# Side-chain replacements in a nanobody against a DUF3227 protein

This site poses the problem of covering exposed hydrocarbon without stranding the polar groups beside it. The target, a DUF3227 domain-containing protein from a Candidatus Bathyarchaeota archaeon, presents a mostly helical surface where aliphatic and aromatic side chains mingle with hydroxyls, amides and positive charges.

Target sequence: MKNKEFDEILLQVIEQSFAQIGRSMGKVVYHYLERDFSVSRKRIPMNTRTFSACLKAIFGEGTQVLIEMLIVEKLYAEIDTRLQTREDYNFSDYVKKARKIYITKK

Starting nanobody: EVQLVESGGGLVQPGGSLRLSCTASGMIFDVLLMGWYRQAPGNQRELAATILGNGYTAYADSVKGRFTISRDKNTVYLQMNSLKPEDTAVYYCHLLMVDDDLILLNYWGQGTQVTVSS

Modelled complex:
């Protein structure tokens, strides 16, 4: 139950972040993710490394990291958790930590 | 069918300033980002600054506080202040857009040399 709730929160945050960046952002990312990586939008929460690889392929590493951190900032705000950035964390690491925090909260 | 025209490079002394500009012309679709990459001799091309369609900006750590990216329609600018010898590089304008069929279109400028030397 809480894992499915977190998955929906992550999907909503990703959609909101993409809409904030540009009107075609979500459409193009979801299109390439499915076409080139065989991951549908709803499976992103179980495929965060692949999602990150897709962003890197589309935008290049520097811009990929910018987009990912916008998502992470919004995600941590949505689950009411203070974000502490770490140089050794990638996108998937931030999502795993947020999920653990969310599902263990009362 | 899209051309990027860059200008503003040159030779400048340390501590000086330059302003690069780049105008995209031709069939412009939905612009996701514009940016500036740079490549010093012997190095790989690296991101210097980017601006997303929503106006969000990002900078390489080595240029934060000294460089400012901005965009007006299809023209992107890079204001470079407090220039250092290590900023010497060829600077390339970059445009990423998506057409109506969701095809990603990448364009690069020809590059403009920035040289910071005494």
């Amino acid at each position: 139950m809480k894992n499915k709730e977190f998955d929906e929160i992550l999907l909503q945050v990703i959609e909101q972040s993409f809409a904030q960046i540009g009107r075609s952002m979500g459409k193009v990312v979801y299109h390439y993710l499915e076409r080139d990586f065989s991951v549908s939008r709803k499976r992103i929460p179980m495929n965060t490394r692949t999602f990150s690889a897709c962003l890197k392929a589309i935008f290049g590493e520097g811009t990929q990291v910018l987009i990912e951190m916008l998502i992470v900032e919004k995600l941590y705000a949505e689950i009411d958790t203070r974000l502490q950035t770490r140089e050794d964390y990638n996108f998937s690491d931030y999502v795993k930590k947020a999920r653990k925090i969310y599902i263990t909260k009362k | 069918e899209v051309q990027l025209v860059e200008s503003g490079g040159g030779l400048v002394q340390p501590g000086g300033s330059l302003r690069l500009s780049c105008t995209a012309s031709g069939m412009i679709f939905d612009v996701l980002l514009m940016g500036w990459y740079r490549q010093a001799p012997g190095n790989q091309r690296e991101l210097a600054a980017t601006i997303l369609g929503n106006g969000y900006t990002a900078y390489a750590d080595s240029v934060k506080g000294r460089f400012t990216i901005s965009r007006d329609k299809n023209t992107v600018y890079l204001q470079m202040n407090s220039l250092k010898p290590e900023d010497t590089a060829v600077y390339y304008c970059h445009l990423l857009m998506v057409d109506d069929d969701l095809i990603l279109l990448n364009y690069w400028g020809q590059g403009t040399q920035v040289t910071v030397s005494s």

All structures and binding effects here are computed, reflecting a prediction model's assessment of the interface rather than measurement. Numbering is sequential along each chain, not by antibody convention, and residues are the nanobody's unless marked as the target's. Each step modifies the reference, the best design so far, initially the starting nanobody.

## Leucine at 54, asparagine at 104

Leucine in place of Asn54, with asparagine in place of Leu104, is predicted to bind far more weakly. In CDR2, position 54 loses hydrogen bonds to the backbone of target Gln20 and Ile21. In CDR3, position 104 stops packing against target Val28, Tyr32 and Ile58. Either loss could be responsible.

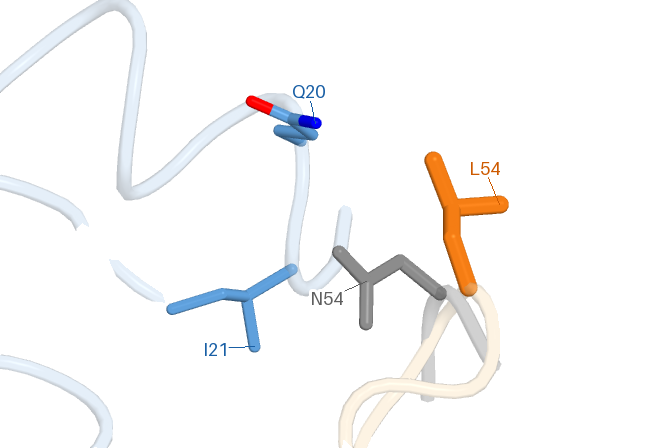
Leucine in place of Asn54 near target Gln20 and Ile21, with the old side chain gray, the new orange and target residues blue. Each close-up shows one of several predicted models, with close polar atoms joined by dashes; some don't hold up in repeat predictions, and the text doesn't count them.

## Leucine at 56, phenylalanine at 103

Leucine in place of Tyr56 and phenylalanine in place of Ile103 leave predicted binding about level. Leu56, in CDR2, reaches target Leu66 as well as Leu70, but Asn54 loses its hydrogen bonds. Either residue at 103 only grazes target Tyr32.

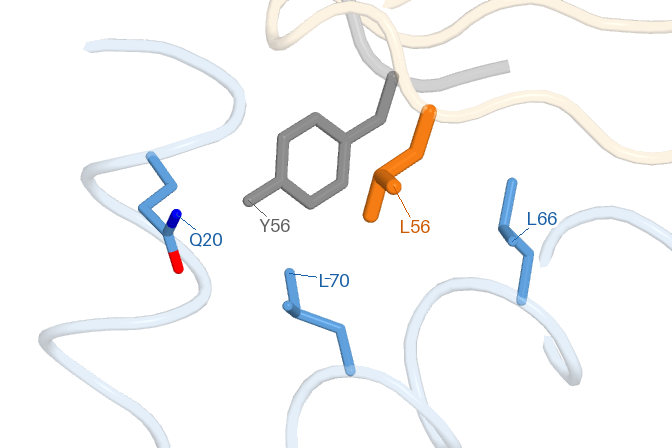
Leucine in place of Tyr56, with target Leu66 and Leu70.

## Histidine at 50, serine at 104

With histidine in place of Thr50 and serine in place of Leu104, the nanobody is predicted to bind more weakly. His50, in CDR2, hydrogen-bonds to target Thr63 and Ser104 to target Tyr32. These bonds may not repay the lost packing on target Val28 and Ile58.

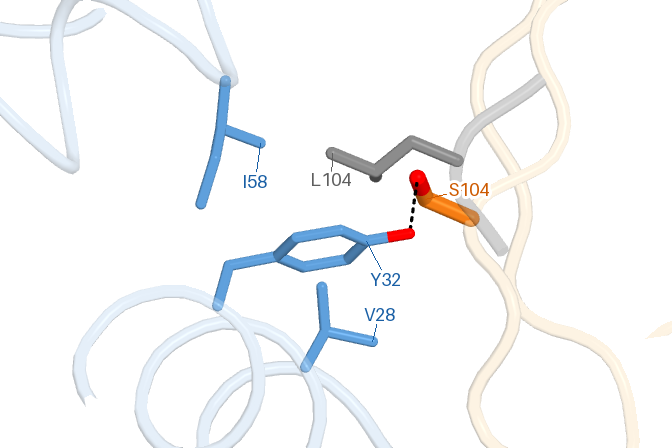
Serine in place of Leu104, with target Val28, Tyr32 and Ile58.

## Isoleucine at 56

Isoleucine in place of Tyr56 makes little predicted difference. It keeps contact with target Leu70 and adds target Leu66, suggesting that this nonpolar patch does not require an aromatic ring.

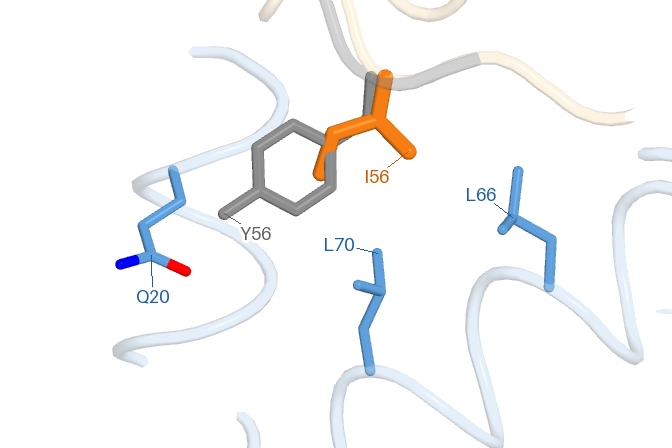
Isoleucine in place of Tyr56, with target Leu66 and Leu70.

## Asparagine at 98

Asparagine in place of Val98 is predicted to bind more weakly. This CDR3 position still touches target Val28, but an amide plausibly pays for shedding water against a side chain that offers no hydrogen bond.

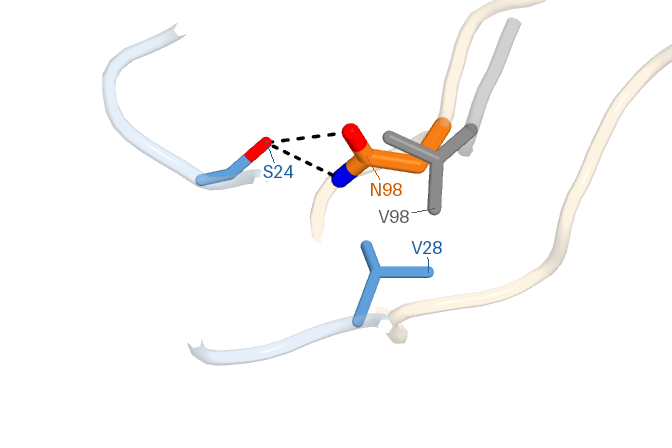
Asparagine in place of Val98, with target Ser24 and Val28.

## Methionine at 32

Predicted binding holds steady with methionine in place of Leu32. The flexible CDR1 side chain extends its packing from target Phe59 to Met25 and Val28, while Asp30 loses a hydrogen bond to the backbone of target Ser24, perhaps offsetting the gain.

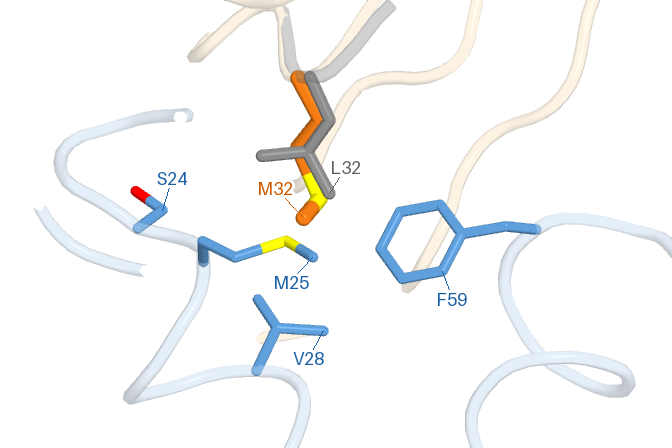
Methionine in place of Leu32, with target Met25, Val28 and Phe59.

## Glutamate at 32, threonine at 58

Glutamate in place of Leu32, with threonine in place of Ala58, is predicted to bind much more weakly. No reliable binding geometry emerges. The original residues pack on target Phe59 and Leu66, respectively; a charge beside the phenyl ring is a plausible liability, though not separately tested.

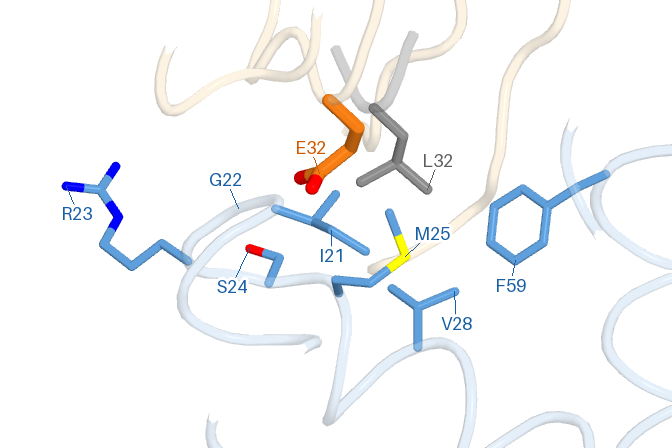
Glutamate in place of Leu32, with target Met25, Val28 and Phe59.

## Isoleucine at 104

Isoleucine in place of Leu104 leaves predicted binding essentially unchanged. It covers the same target Val28, Tyr32 and Ile58, so nonpolar bulk seems to matter more here than where the chain branches.

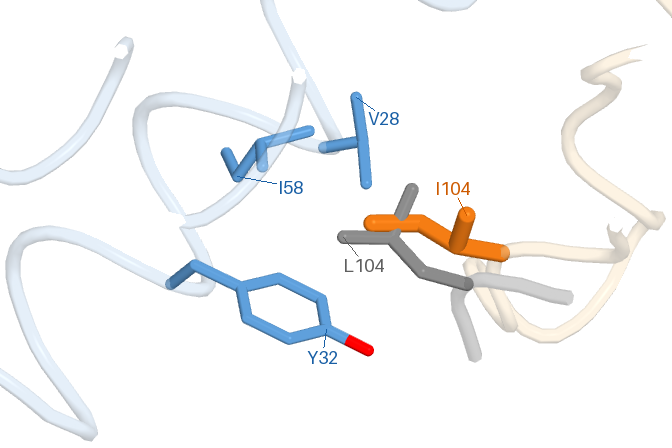
Isoleucine in place of Leu104, with target Val28, Tyr32 and Ile58.

## Glycine at 96

Given glycine in place of Leu96, the design is predicted to bind more weakly. Removing this CDR3 side chain ends its packing on target Phe59. Asn54 also loses its hydrogen bonds and Leu104 leaves target Val28, suggesting that Leu96 helps seat the wider interface.

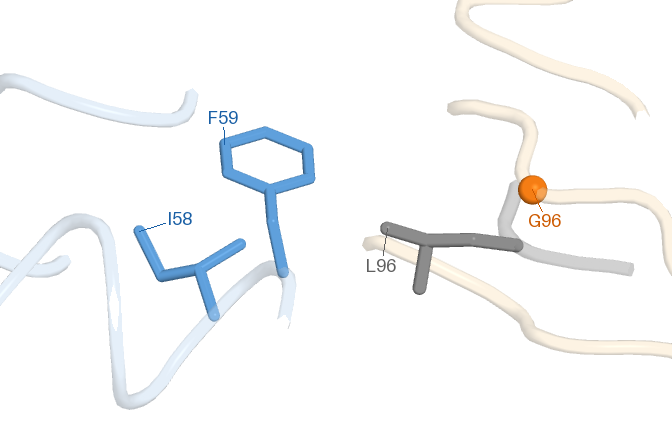
Glycine in place of Leu96, with target Ile58 and Phe59.

## Threonine at 98

Threonine in place of Val98 is predicted to bind about as well as the reference. Contact with target Val28 persists. Unlike asparagine, threonine keeps valine's branched shape and a methyl group, which may explain why its polarity is tolerated.

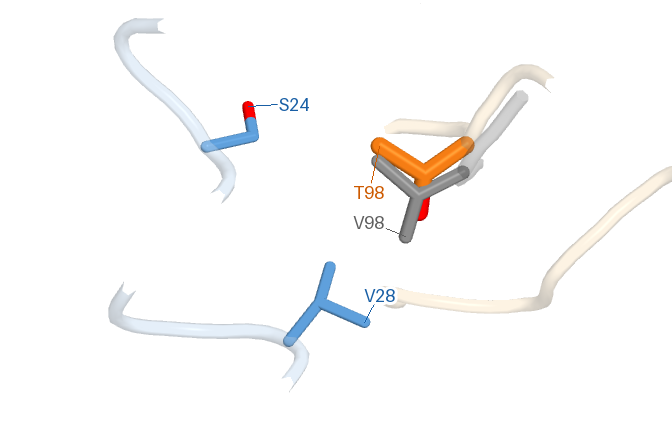
Threonine in place of Val98, with target Ser24 and Val28.

## Glycine at 54

Glycine in place of Asn54 is predicted to bind more tightly and becomes the reference. The hydrogen bond to target Gln20 disappears, but the backbone bond to target Ile21 survives. Tyr56 now packs on target Ile21, Leu52 trades target Leu66 for Met25, and Leu32 trades target Phe59 for Val28. Glycine's flexibility may let CDR2 settle more comfortably.

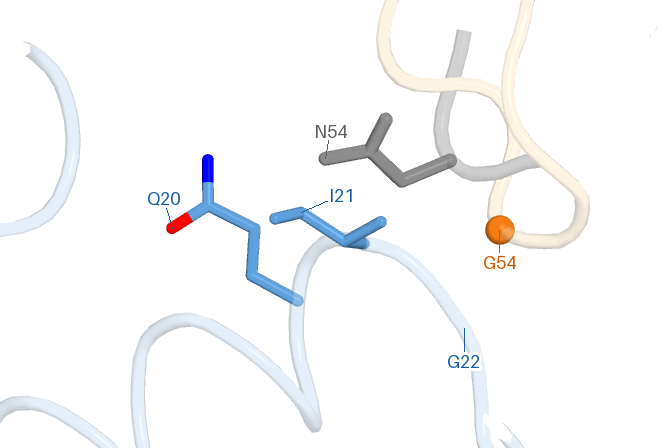
Glycine in place of Asn54, with target Gln20, Ile21 and Gly22.

## Lysine at 104

With lysine in place of Leu104, the new reference is predicted to bind more weakly. Packing on target Tyr32 and Ile58 remains, as does a backbone hydrogen bond to that tyrosine. The cost may lie in bringing a charge to a nonpolar patch.

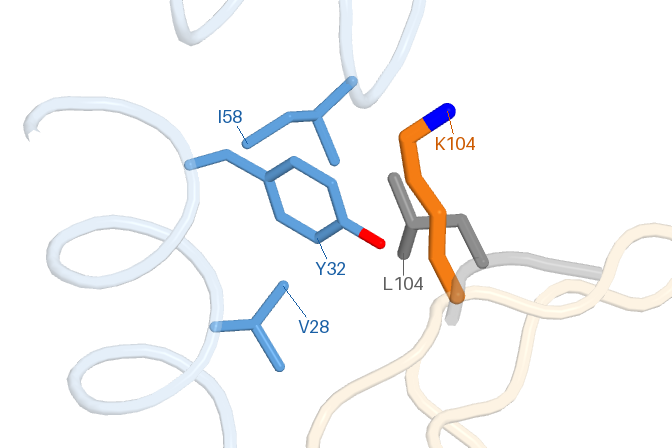
Lysine in place of Leu104, with target Tyr32 and Ile58.

## Lysine at 30, proline at 56

Lysine in place of Asp30 and proline in place of Tyr56 yield no clear change in predicted binding. Position 30, in CDR1, loses its hydrogen bond to target Ser24. Pro56 keeps target Ile21 and exchanges Leu70 for Gln20. Neither lost contact appears indispensable.

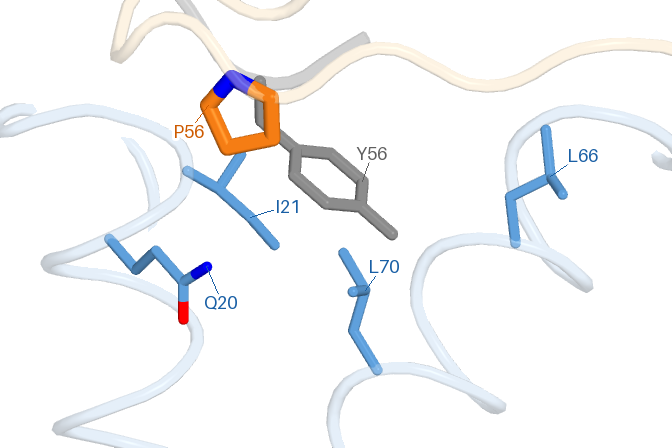
Proline in place of Tyr56, with target Gln20, Ile21 and Leu70.

## Isoleucine at 55, serine at 56

Isoleucine in place of Gly55, alongside serine in place of Tyr56, is predicted to bind more weakly. Ile55 only brushes target Gln20, while Ser56 retains target Leu70 but not Ile21. The Gly54 backbone bond also goes, so an altered loop or reduced packing could be at fault.

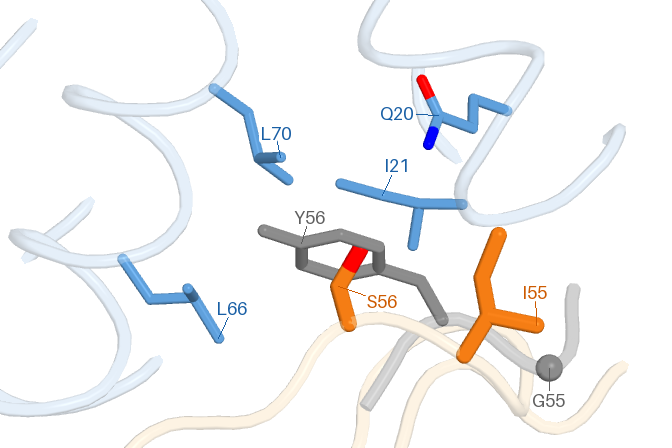
Isoleucine in place of Gly55 and serine in place of Tyr56, with target Gln20, Ile21 and Leu70.

## Phenylalanine at 32, serine at 104

A design carrying phenylalanine in place of Leu32 and serine in place of Leu104 is predicted to bind far more weakly. Its placement is too uncertain to assign contacts. A rigid ring might crowd target Met25 and Val28, while serine offers little to cover target Ile58.

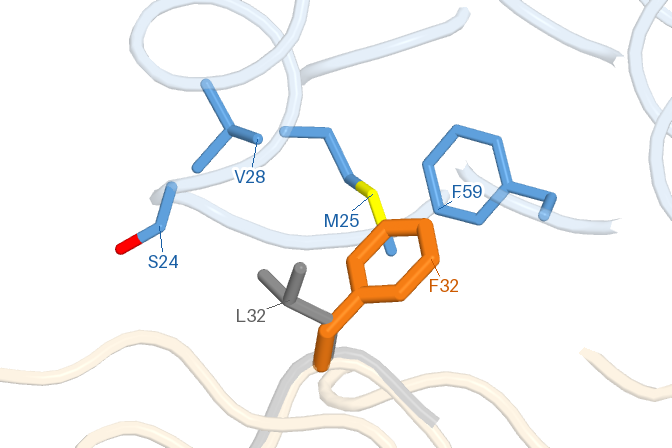
Phenylalanine in place of Leu32, laid onto the reference pose, with target Met25, Val28 and Phe59.

## Asparagine at 33

Asparagine in place of Leu33 is predicted to bind more tightly and is carried forward. This CDR1 position gives up packing on target Phe59 for marginal contact with Phe59 and Thr63. Leu32 regains target Phe59 and Leu52 reaches target Thr63, both leaving Met25. The benefit may come from this repacking.

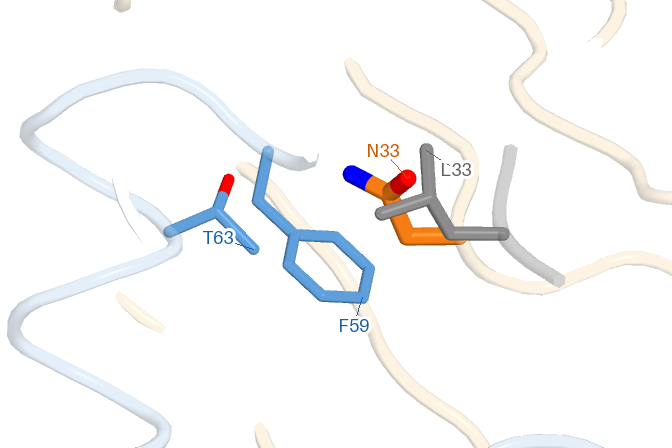
Asparagine in place of Leu33, with target Phe59 and Thr63.

## Tyrosine at 50, tryptophan at 58

Tyrosine in place of Thr50 and tryptophan in place of Ala58 give a design predicted to bind more weakly. Both rings contact target Leu66, and position 50 leaves target Thr63. The nanobody shifts and Asp30 loses target Ser24, suggesting too much combined bulk in CDR2.

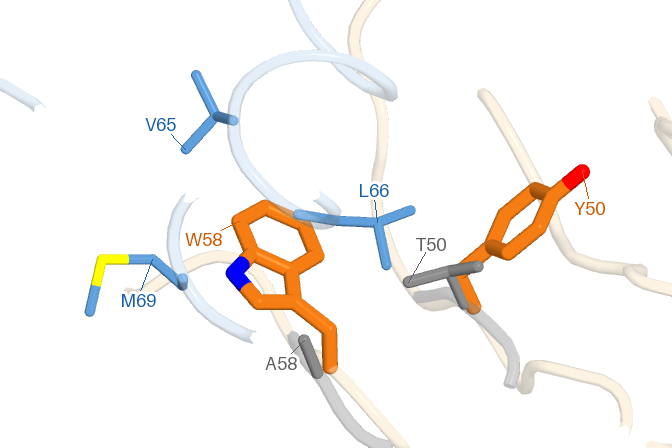
Tyrosine in place of Thr50 and tryptophan in place of Ala58, with the old binder laid onto the new pose beside target Val65, Leu66 and Met69.

## Tyrosine at 29, alanine at 53

Tyrosine in place of Phe29, with alanine in place of Gly53, is predicted to bind more tightly and becomes the reference. Position 29 makes no lasting target contact before or after, and position 53 stays peripheral, skimming target Ile21 and Gly22 instead of Gln20 and Ile21. The contacts do not explain the gain.

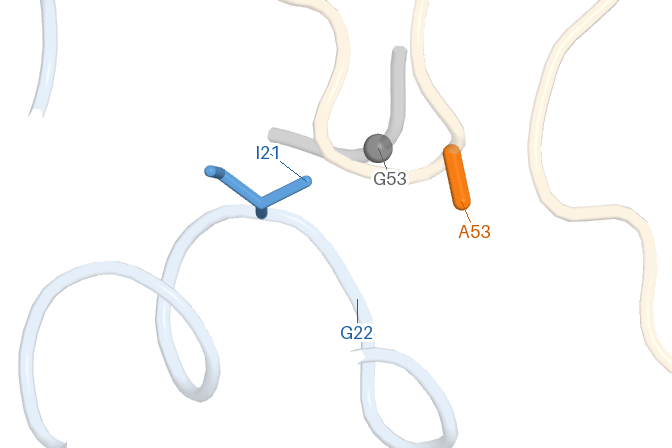
Alanine in place of Gly53, with target Ile21 and Gly22.

## The resulting design

The best design carries Tyr29, Asn33, Ala53 and Gly54. It has a confidently modelled interface and is predicted to bind far more tightly than the starting nanobody.

Final sequence: EVQLVESGGGLVQPGGSLRLSCTASGMIYDVLNMGWYRQAPGNQRELAATILAGGYTAYADSVKGRFTISRDKNTVYLQMNSLKPEDTAVYYCHLLMVDDDLILLNYWGQGTQVTVSS

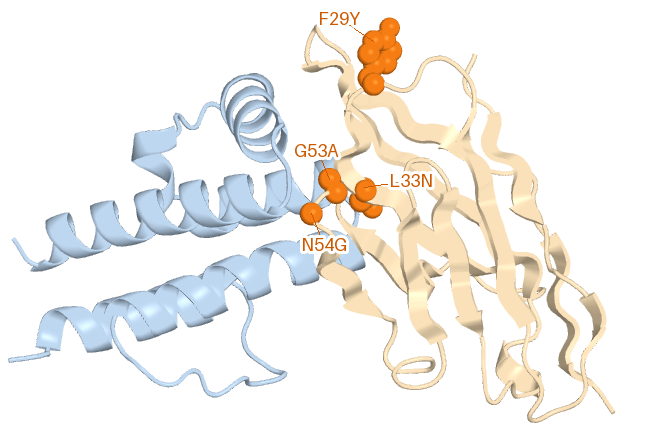
The final complex, with the target pale blue, the nanobody pale orange and the changed side chains as orange spheres.

## What the target asks of a binder

The predictions favor medium-sized nonpolar side chains over the target's helices: leucine or methionine at 32 and leucine at 96 against target Phe59, and leucine or isoleucine at 104 against target Tyr32 and Ile58. Valine or threonine suits position 98, facing target Val28. Leu52 and Tyr56 cover target Ile21 and Leu66, with 56 accepting several nonpolar shapes.

Glycine is favored at 54, where the backbone bonds to target Ile21, and asparagine over leucine at 33. In the final model, Thr50 hydrogen-bonds to target Thr63, and the apparently replaceable Asp30 pairs with target Arg23 and Ser24.

The predictions argue against lysine at 104, asparagine at 98 and glycine at 96. On the weaker evidence of paired replacements, they also disfavor small polar residues at 104, glutamate or phenylalanine at 32, and large rings at 50 and 58.